The binder covered a mostly helical surface on a DUF1311 domain-containing protein from Betaproteobacteria, where exposed hydrophobic side chains lay among arginines and aspartates. The effects described here come from predicted structures rather than measurements, and real binding may differ.

Target sequence: MVSVSMLLAAVPAMAAQDAGGFECRYDGNQQEMNACAVRDYRAADVALNLKYQAVMSALPAGERMALRKEQRAWLQRRDPECKAEAKPSEGGSMWPLEYFGCMRAATERRTKELDQPKIAR

Starting binder: MMTEKQKKEKAELLAFKKRFEEEAAELLEENGYNVLAYNYALVAVIDIEIAIPQWYILEIPFDEAMKELEEIADEALEDIRNYYKKLREEKQ

The binder's second helix lay along the target's Asp45, Asn49, Tyr52, Met56 and Leu75. Its third helix faced the target's Arg68, Arg72 and Gln76, while its first helix and the following loop met the N-terminal stretch. Mutations always refer to the binder, and the starting design was the first running best.

## Design 1: position 28

Leu28Glu left predicted binding unchanged and was not kept. The leucine had only grazed the target's Met14, and the glutamate likewise brushed Ala13, suggesting a peripheral position.

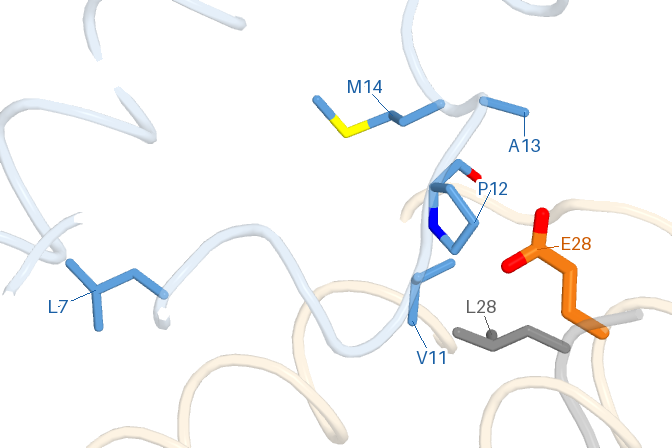
Leu28Glu near the target's Ala13 and Met14, with the old side chain gray, the new one orange and target residues blue. The close-ups each come from a single predicted structure, whose polar contacts are dashed; the text follows the consensus of the predictions, so the two can differ.

## Design 2: position 46

Ile46Thr was expected to reduce affinity and was dropped. Isoleucine had rested against the target's Asn49, Tyr52 and Gln53, whereas the smaller, more polar threonine lost Asn49. New salt bridges elsewhere, to the target's Arg64 and Arg68, apparently could not make up for poorer packing.

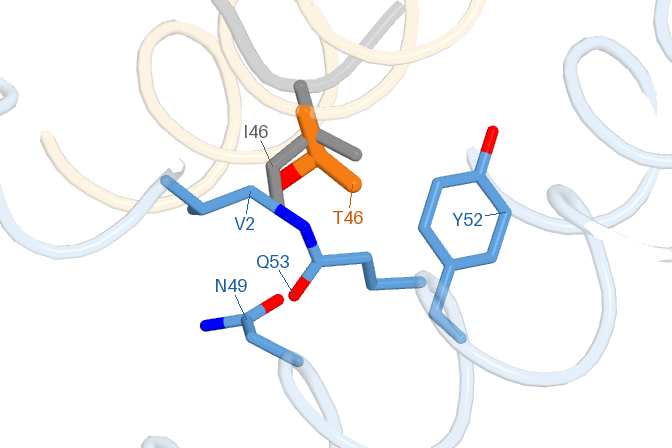
Ile46Thr beside the target's Asn49, Tyr52 and Gln53.

## Design 3: positions 42 and 47

With Leu42Glu and Asp47Glu, the binder was far less likely to bind, by the model, and the pair was discarded. No reliable placement emerged. Originally, Leu42 had touched the target's Asn49, and Asp47 had hydrogen-bonded to Tyr52. A longer acid might have disrupted that bond, or the new charge at 42 might have repelled the target's Asp45.

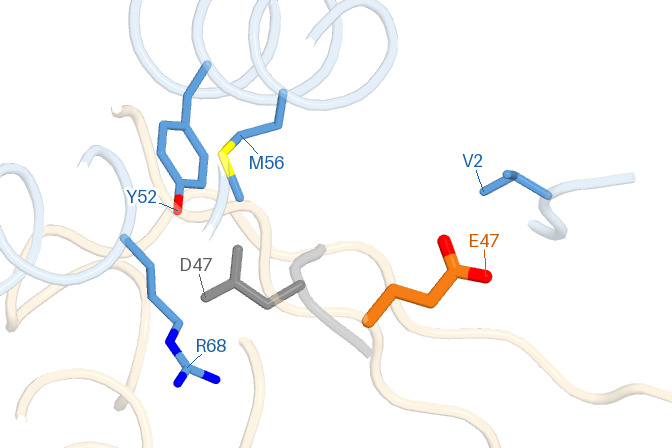
Asp47Glu, overlaid on the earlier pose, near the target's Tyr52 and Arg68.

## Design 4: position 21

Predicted binding was reduced by Glu21Met, so the glutamate stayed. It had hydrogen-bonded to the target's Ser5, while methionine leaned on Leu7 instead. The hydrophobic contact seemed a poor substitute for the polar one.

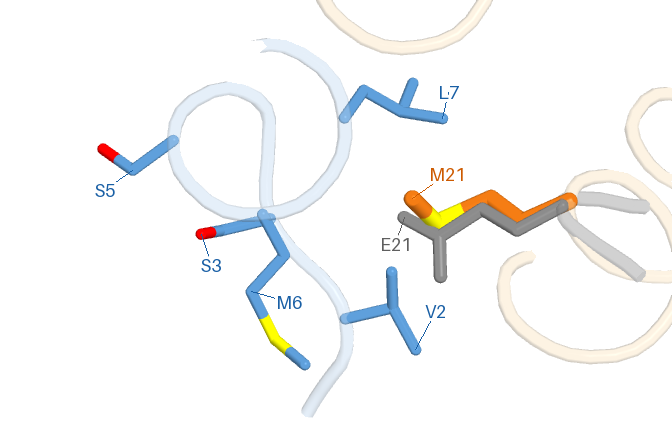
Glu21Met near the target's Ser5 and Leu7.

## Design 5: position 33

Tyr33Asn made no real difference to predicted binding and was set aside. The ring had covered the target's Met14, Ala15 and Asp18, and asparagine reached only Met14. Either that coverage mattered little, or a new salt bridge from binder Asp47 to target Arg68 offset its loss.

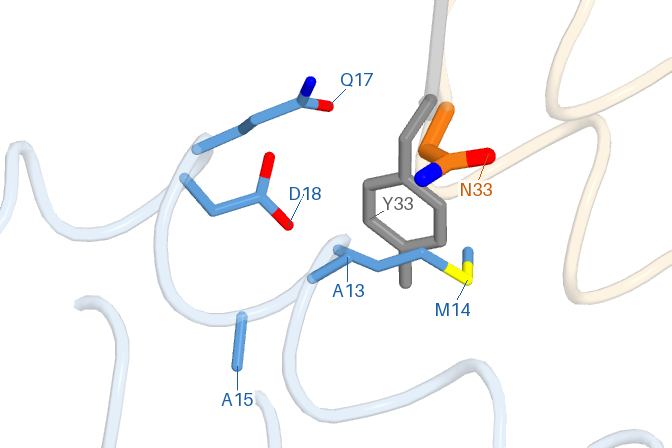
Tyr33Asn beside the target's Met14, Ala15 and Asp18.

## Design 6: positions 46 and 50

Together, Ile46Val and Ile50Thr were expected to reduce affinity sharply, and neither was kept. The isoleucines had covered the target's Asn49, Tyr52, Gln53, Met56 and Arg64, and the variant could not be docked with confidence. Shrinking both probably removed too much hydrophobic surface, though their separate effects were unknown.

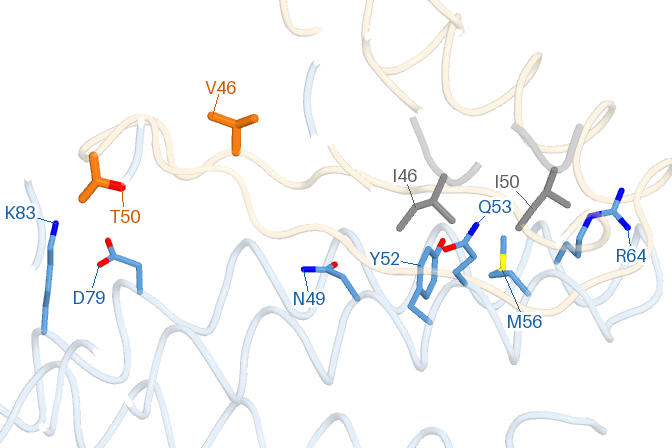
Ile46Val and Ile50Thr, overlaid on the earlier pose, near the target's Asn49, Tyr52, Gln53 and Met56.

## Design 7: positions 42 and 54

Leu42Asp with Gln54Asn greatly reduced predicted binding and was rejected. Leu42 had met the target's Asn49 and Gln54 its Arg64, but the new arrangement was too uncertain to read. An acid at 42 was again a suspect, although shortening residue 54 could also have contributed.

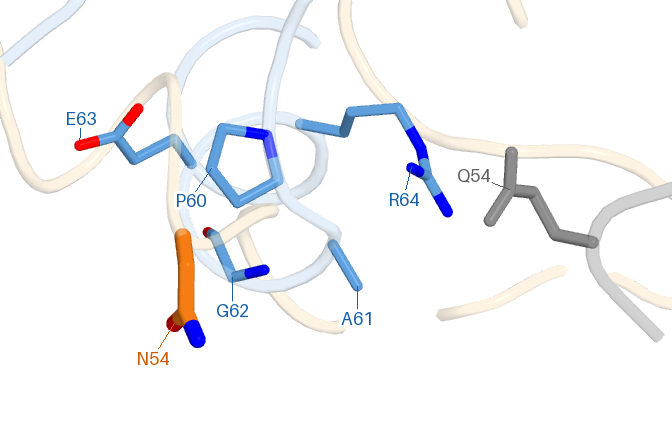
Gln54Asn, overlaid on the earlier pose, near the target's Arg64.

## Design 8: positions 21 and 46

Glu21Ile plus Ile46Gln made the binder much less likely to bind, by the model, and the running best stood. No dependable complex was predicted. Isoleucine could not supply the side-chain hydrogen bond to the target's Ser5, and glutamine put a polar group where hydrophobic packing had met Tyr52. Either change might have been responsible.

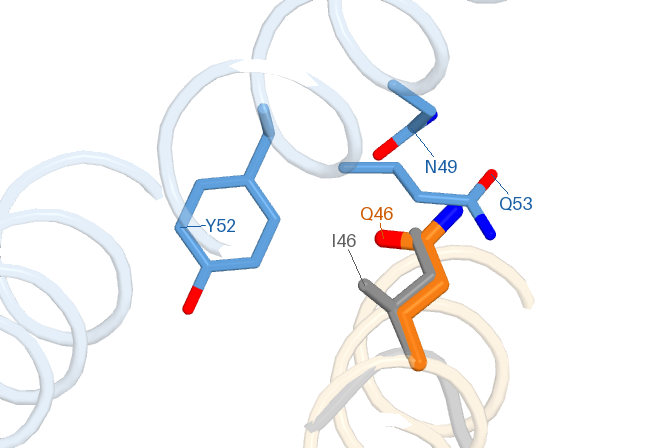
Ile46Gln, overlaid on the earlier pose, beside the target's Asn49, Tyr52 and Gln53.

## Design 9: position 87

Predicted binding was unchanged by Leu87Ile, which was not retained. Both isomers merely skimmed the target's Lys83, so their different branching probably mattered little.

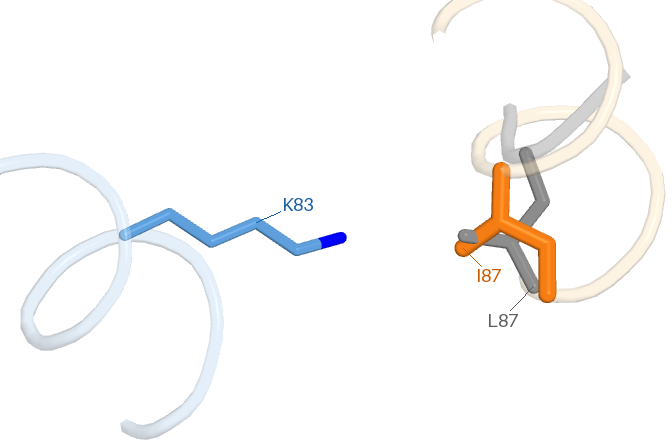
Leu87Ile near the target's Lys83.

## Design 10: position 57

Ile57Lys was expected to enhance affinity greatly, and this design became the running best. Neither residue made lasting contact with the target, so direct contacts did not explain the gain. Elsewhere, binder Glu71 and Glu78 formed salt bridges with the target's Arg68 and Arg72, respectively. Lysine may have suited an exposed site better and helped indirectly.

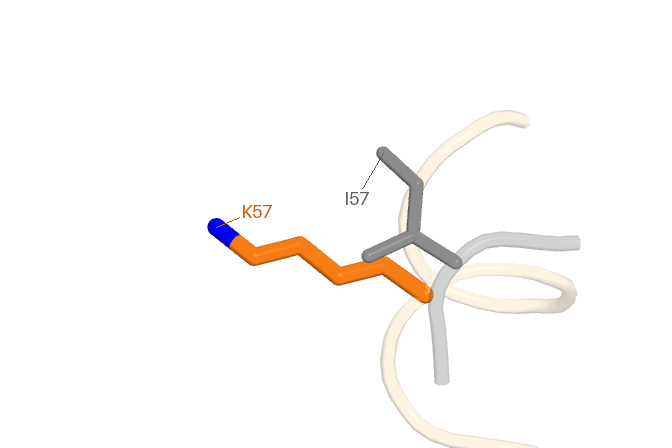
Ile57Lys, with no target residue close enough to be drawn.

## Design 11: positions 35 and 38

Val35Gln and Tyr38Lys left predicted binding about level and were not adopted. Glutamine traded valine's contact with the target's Tyr41 for hydrogen bonds to Arg42 and Asp45. Lysine only brushed the target's Leu8, giving up tyrosine's backbone hydrogen bonds and packing around Leu7, Leu8 and Val11. Gains and losses may have cancelled.

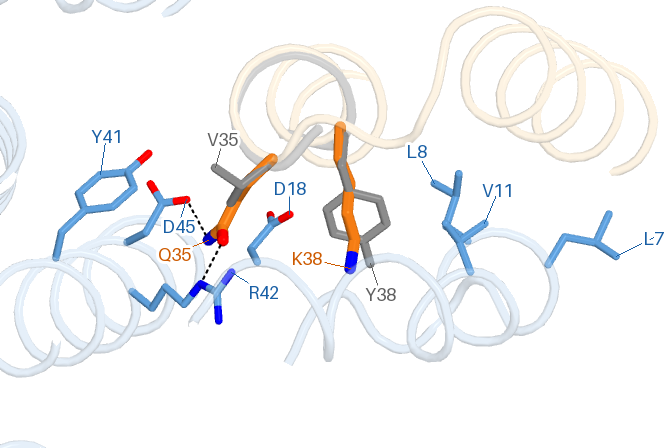
Val35Gln and Tyr38Lys among the target's Leu7, Leu8, Val11, Tyr41, Arg42 and Asp45.

## Design 12: positions 35 and 83

The combination of Val35Glu and Tyr83Lys was expected to reduce affinity and was dropped. Glutamate kept contact with the target's Tyr41, hydrogen-bonded to it and paired with Arg42, but sat near the negative Asp45. Lysine lost tyrosine's contact with the target's Asp79. The binder also moved, with its Leu36 leaving the target's Asp79 and Met103 for Leu75, so no single cause stood out.

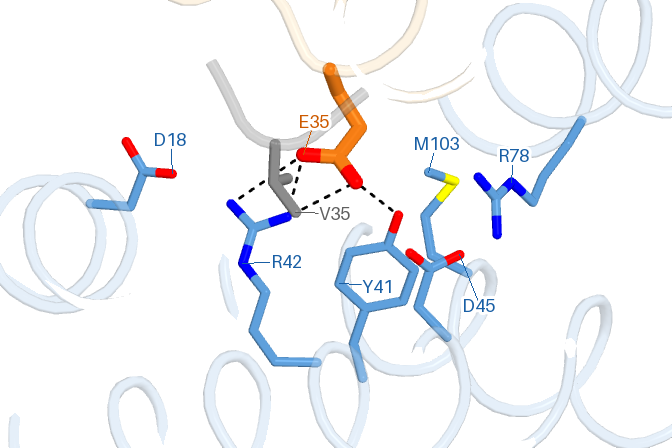
Val35Glu near the target's Tyr41, Arg42 and Asp45.

## Design 13: positions 36 and 42

Leu36Gln with Leu42Lys improved predicted binding, giving a new running best. Glutamine gave up leucine's contact with the target's Met103, stayed against Asp79 and hydrogen-bonded to the backbone of Leu75. Residue 42, previously against the target's Leu8, now formed a salt bridge with Asp45.

Binder Tyr33, Asn39 and Tyr83 also gained hydrogen bonds to the target's Asp18, Tyr41 and Asp79, respectively, while some other contacts were lost. A preference for positive charge near Asp45 would fit both earlier designs with acids at 42, but neither mutation was tested alone.

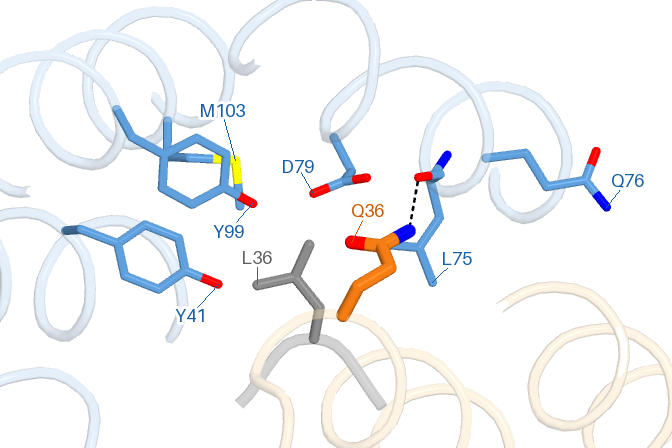
Leu36Gln near the target's Leu75, Asp79 and Met103.

## Design 14: position 18

Lys18Ile left the binder about as likely to bind, by the model, and was not kept. Lysine had made no consistent target contact, and isoleucine only grazed Ser5, probably burying too little to matter.

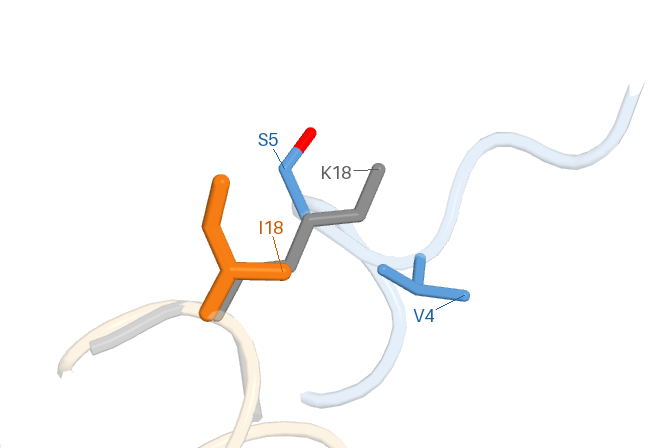
Lys18Ile near the target's Val4 and Ser5.

## Design 15: positions 18 and 71

Predicted binding held steady with Lys18Glu and Glu71Arg, and the running best remained. Residue 18 stayed clear of the target. Glu71 had by now been only lightly touching the target's Arg68, and arginine put a positive charge beside it. A new salt bridge from binder Glu59 to target Arg64 may have offset any repulsion.

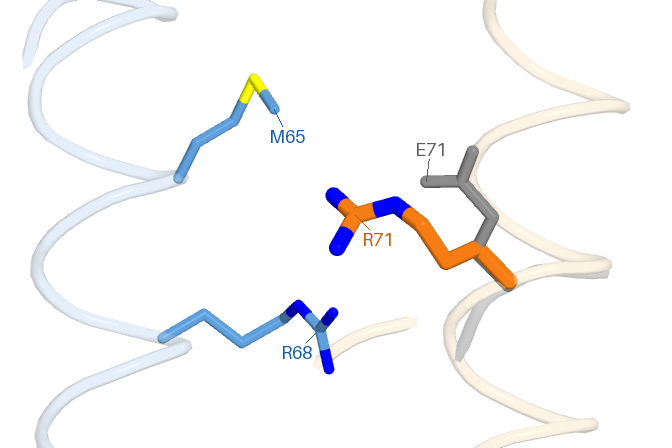
Glu71Arg near the target's Met65 and Arg68.

## Design 16: positions 41 and 79

Ala41Tyr and Asp79Glu were expected to leave affinity unchanged and were passed over. The new tyrosine just reached the target's Leu8, while glutamate preserved aspartate's salt bridge to Arg72 and hydrogen bond to Gln76. Nearby, binder Glu68 gained a bridge to the target's Arg68 as Glu75 lost one, and Glu78 lost its bridge to Arg72, suggesting an adaptable network.

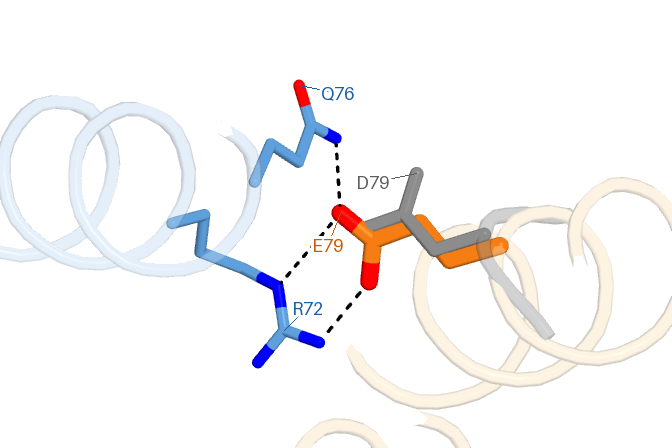
Asp79Glu beside the target's Arg72 and Gln76.

## Design 17: position 75

Glu75Lys had no clear effect on predicted binding and was not carried forward. Glutamate had formed salt bridges with the target's Arg68 and Arg72, whereas lysine lay against Arg72 despite their shared charge. Neighboring acids may have compensated, including binder Glu68, which paired with Arg68.

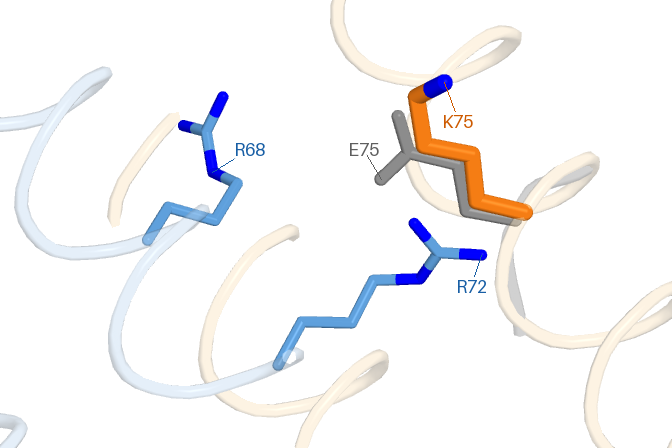
Glu75Lys facing the target's Arg68 and Arg72.

## Design 18: positions 22 and 50

With Glu22Tyr and Ile50Leu, predicted binding was unchanged, and neither was retained. Tyrosine reached the target's Val4 from a position that had lacked stable contact. Leucine lost isoleucine's contact with the target's Gln53 but kept Met56, suggesting that a similarly sized hydrophobic residue could serve there.

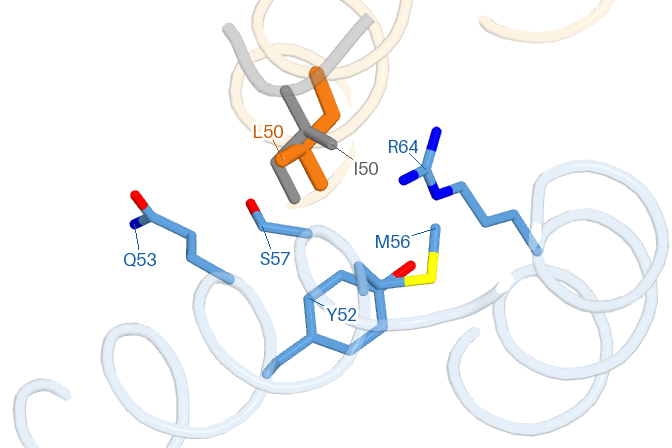
Ile50Leu near the target's Tyr52, Gln53 and Met56.

## The final design and the target's preferences

The overall best was design 13, carrying Leu36Gln, Leu42Lys and Ile57Lys. Its interface was confidently modelled, and it was far more likely to bind than the starting design, by the model.

Final binder: MMTEKQKKEKAELLAFKKRFEEEAAELLEENGYNVQAYNYAKVAVIDIEIAIPQWYKLEIPFDEAMKELEEIADEALEDIRNYYKKLREEKQ

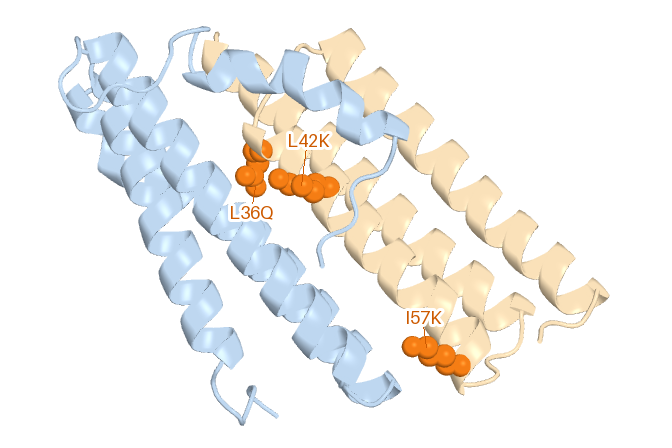
The final complex, with the target pale blue, the binder pale orange and side chains that differ from the start as orange spheres.

The predictions favored a hydrophobic center on the binder's second helix, with isoleucine at 46 against the target's Asn49 and Tyr52, and isoleucine or leucine at 50 against Met56. Around it, they favored binder Glu21 bonding to the target's Ser5, and the pairing of binder Gln36 and Lys42, which engaged the Leu75 backbone and Asp45. Lysine was strongly preferred to isoleucine at 57, for reasons that stayed unclear.

Binder Asp47, Gln54 and Tyr83 bonded to the target's Tyr52, Arg64 and Asp79, respectively, and looked worth keeping, though none was changed alone. Acids on the third helix complemented the target's Arg68 and Arg72, but individual salt bridges appeared replaceable.

The predictions argued against smaller or polar residues at binder position 46 and hydrophobic replacements at 21. Less certainly, since the evidence came from paired mutations, they disfavored threonine at 50 and acids at 35 or 42, near the target's Asp45.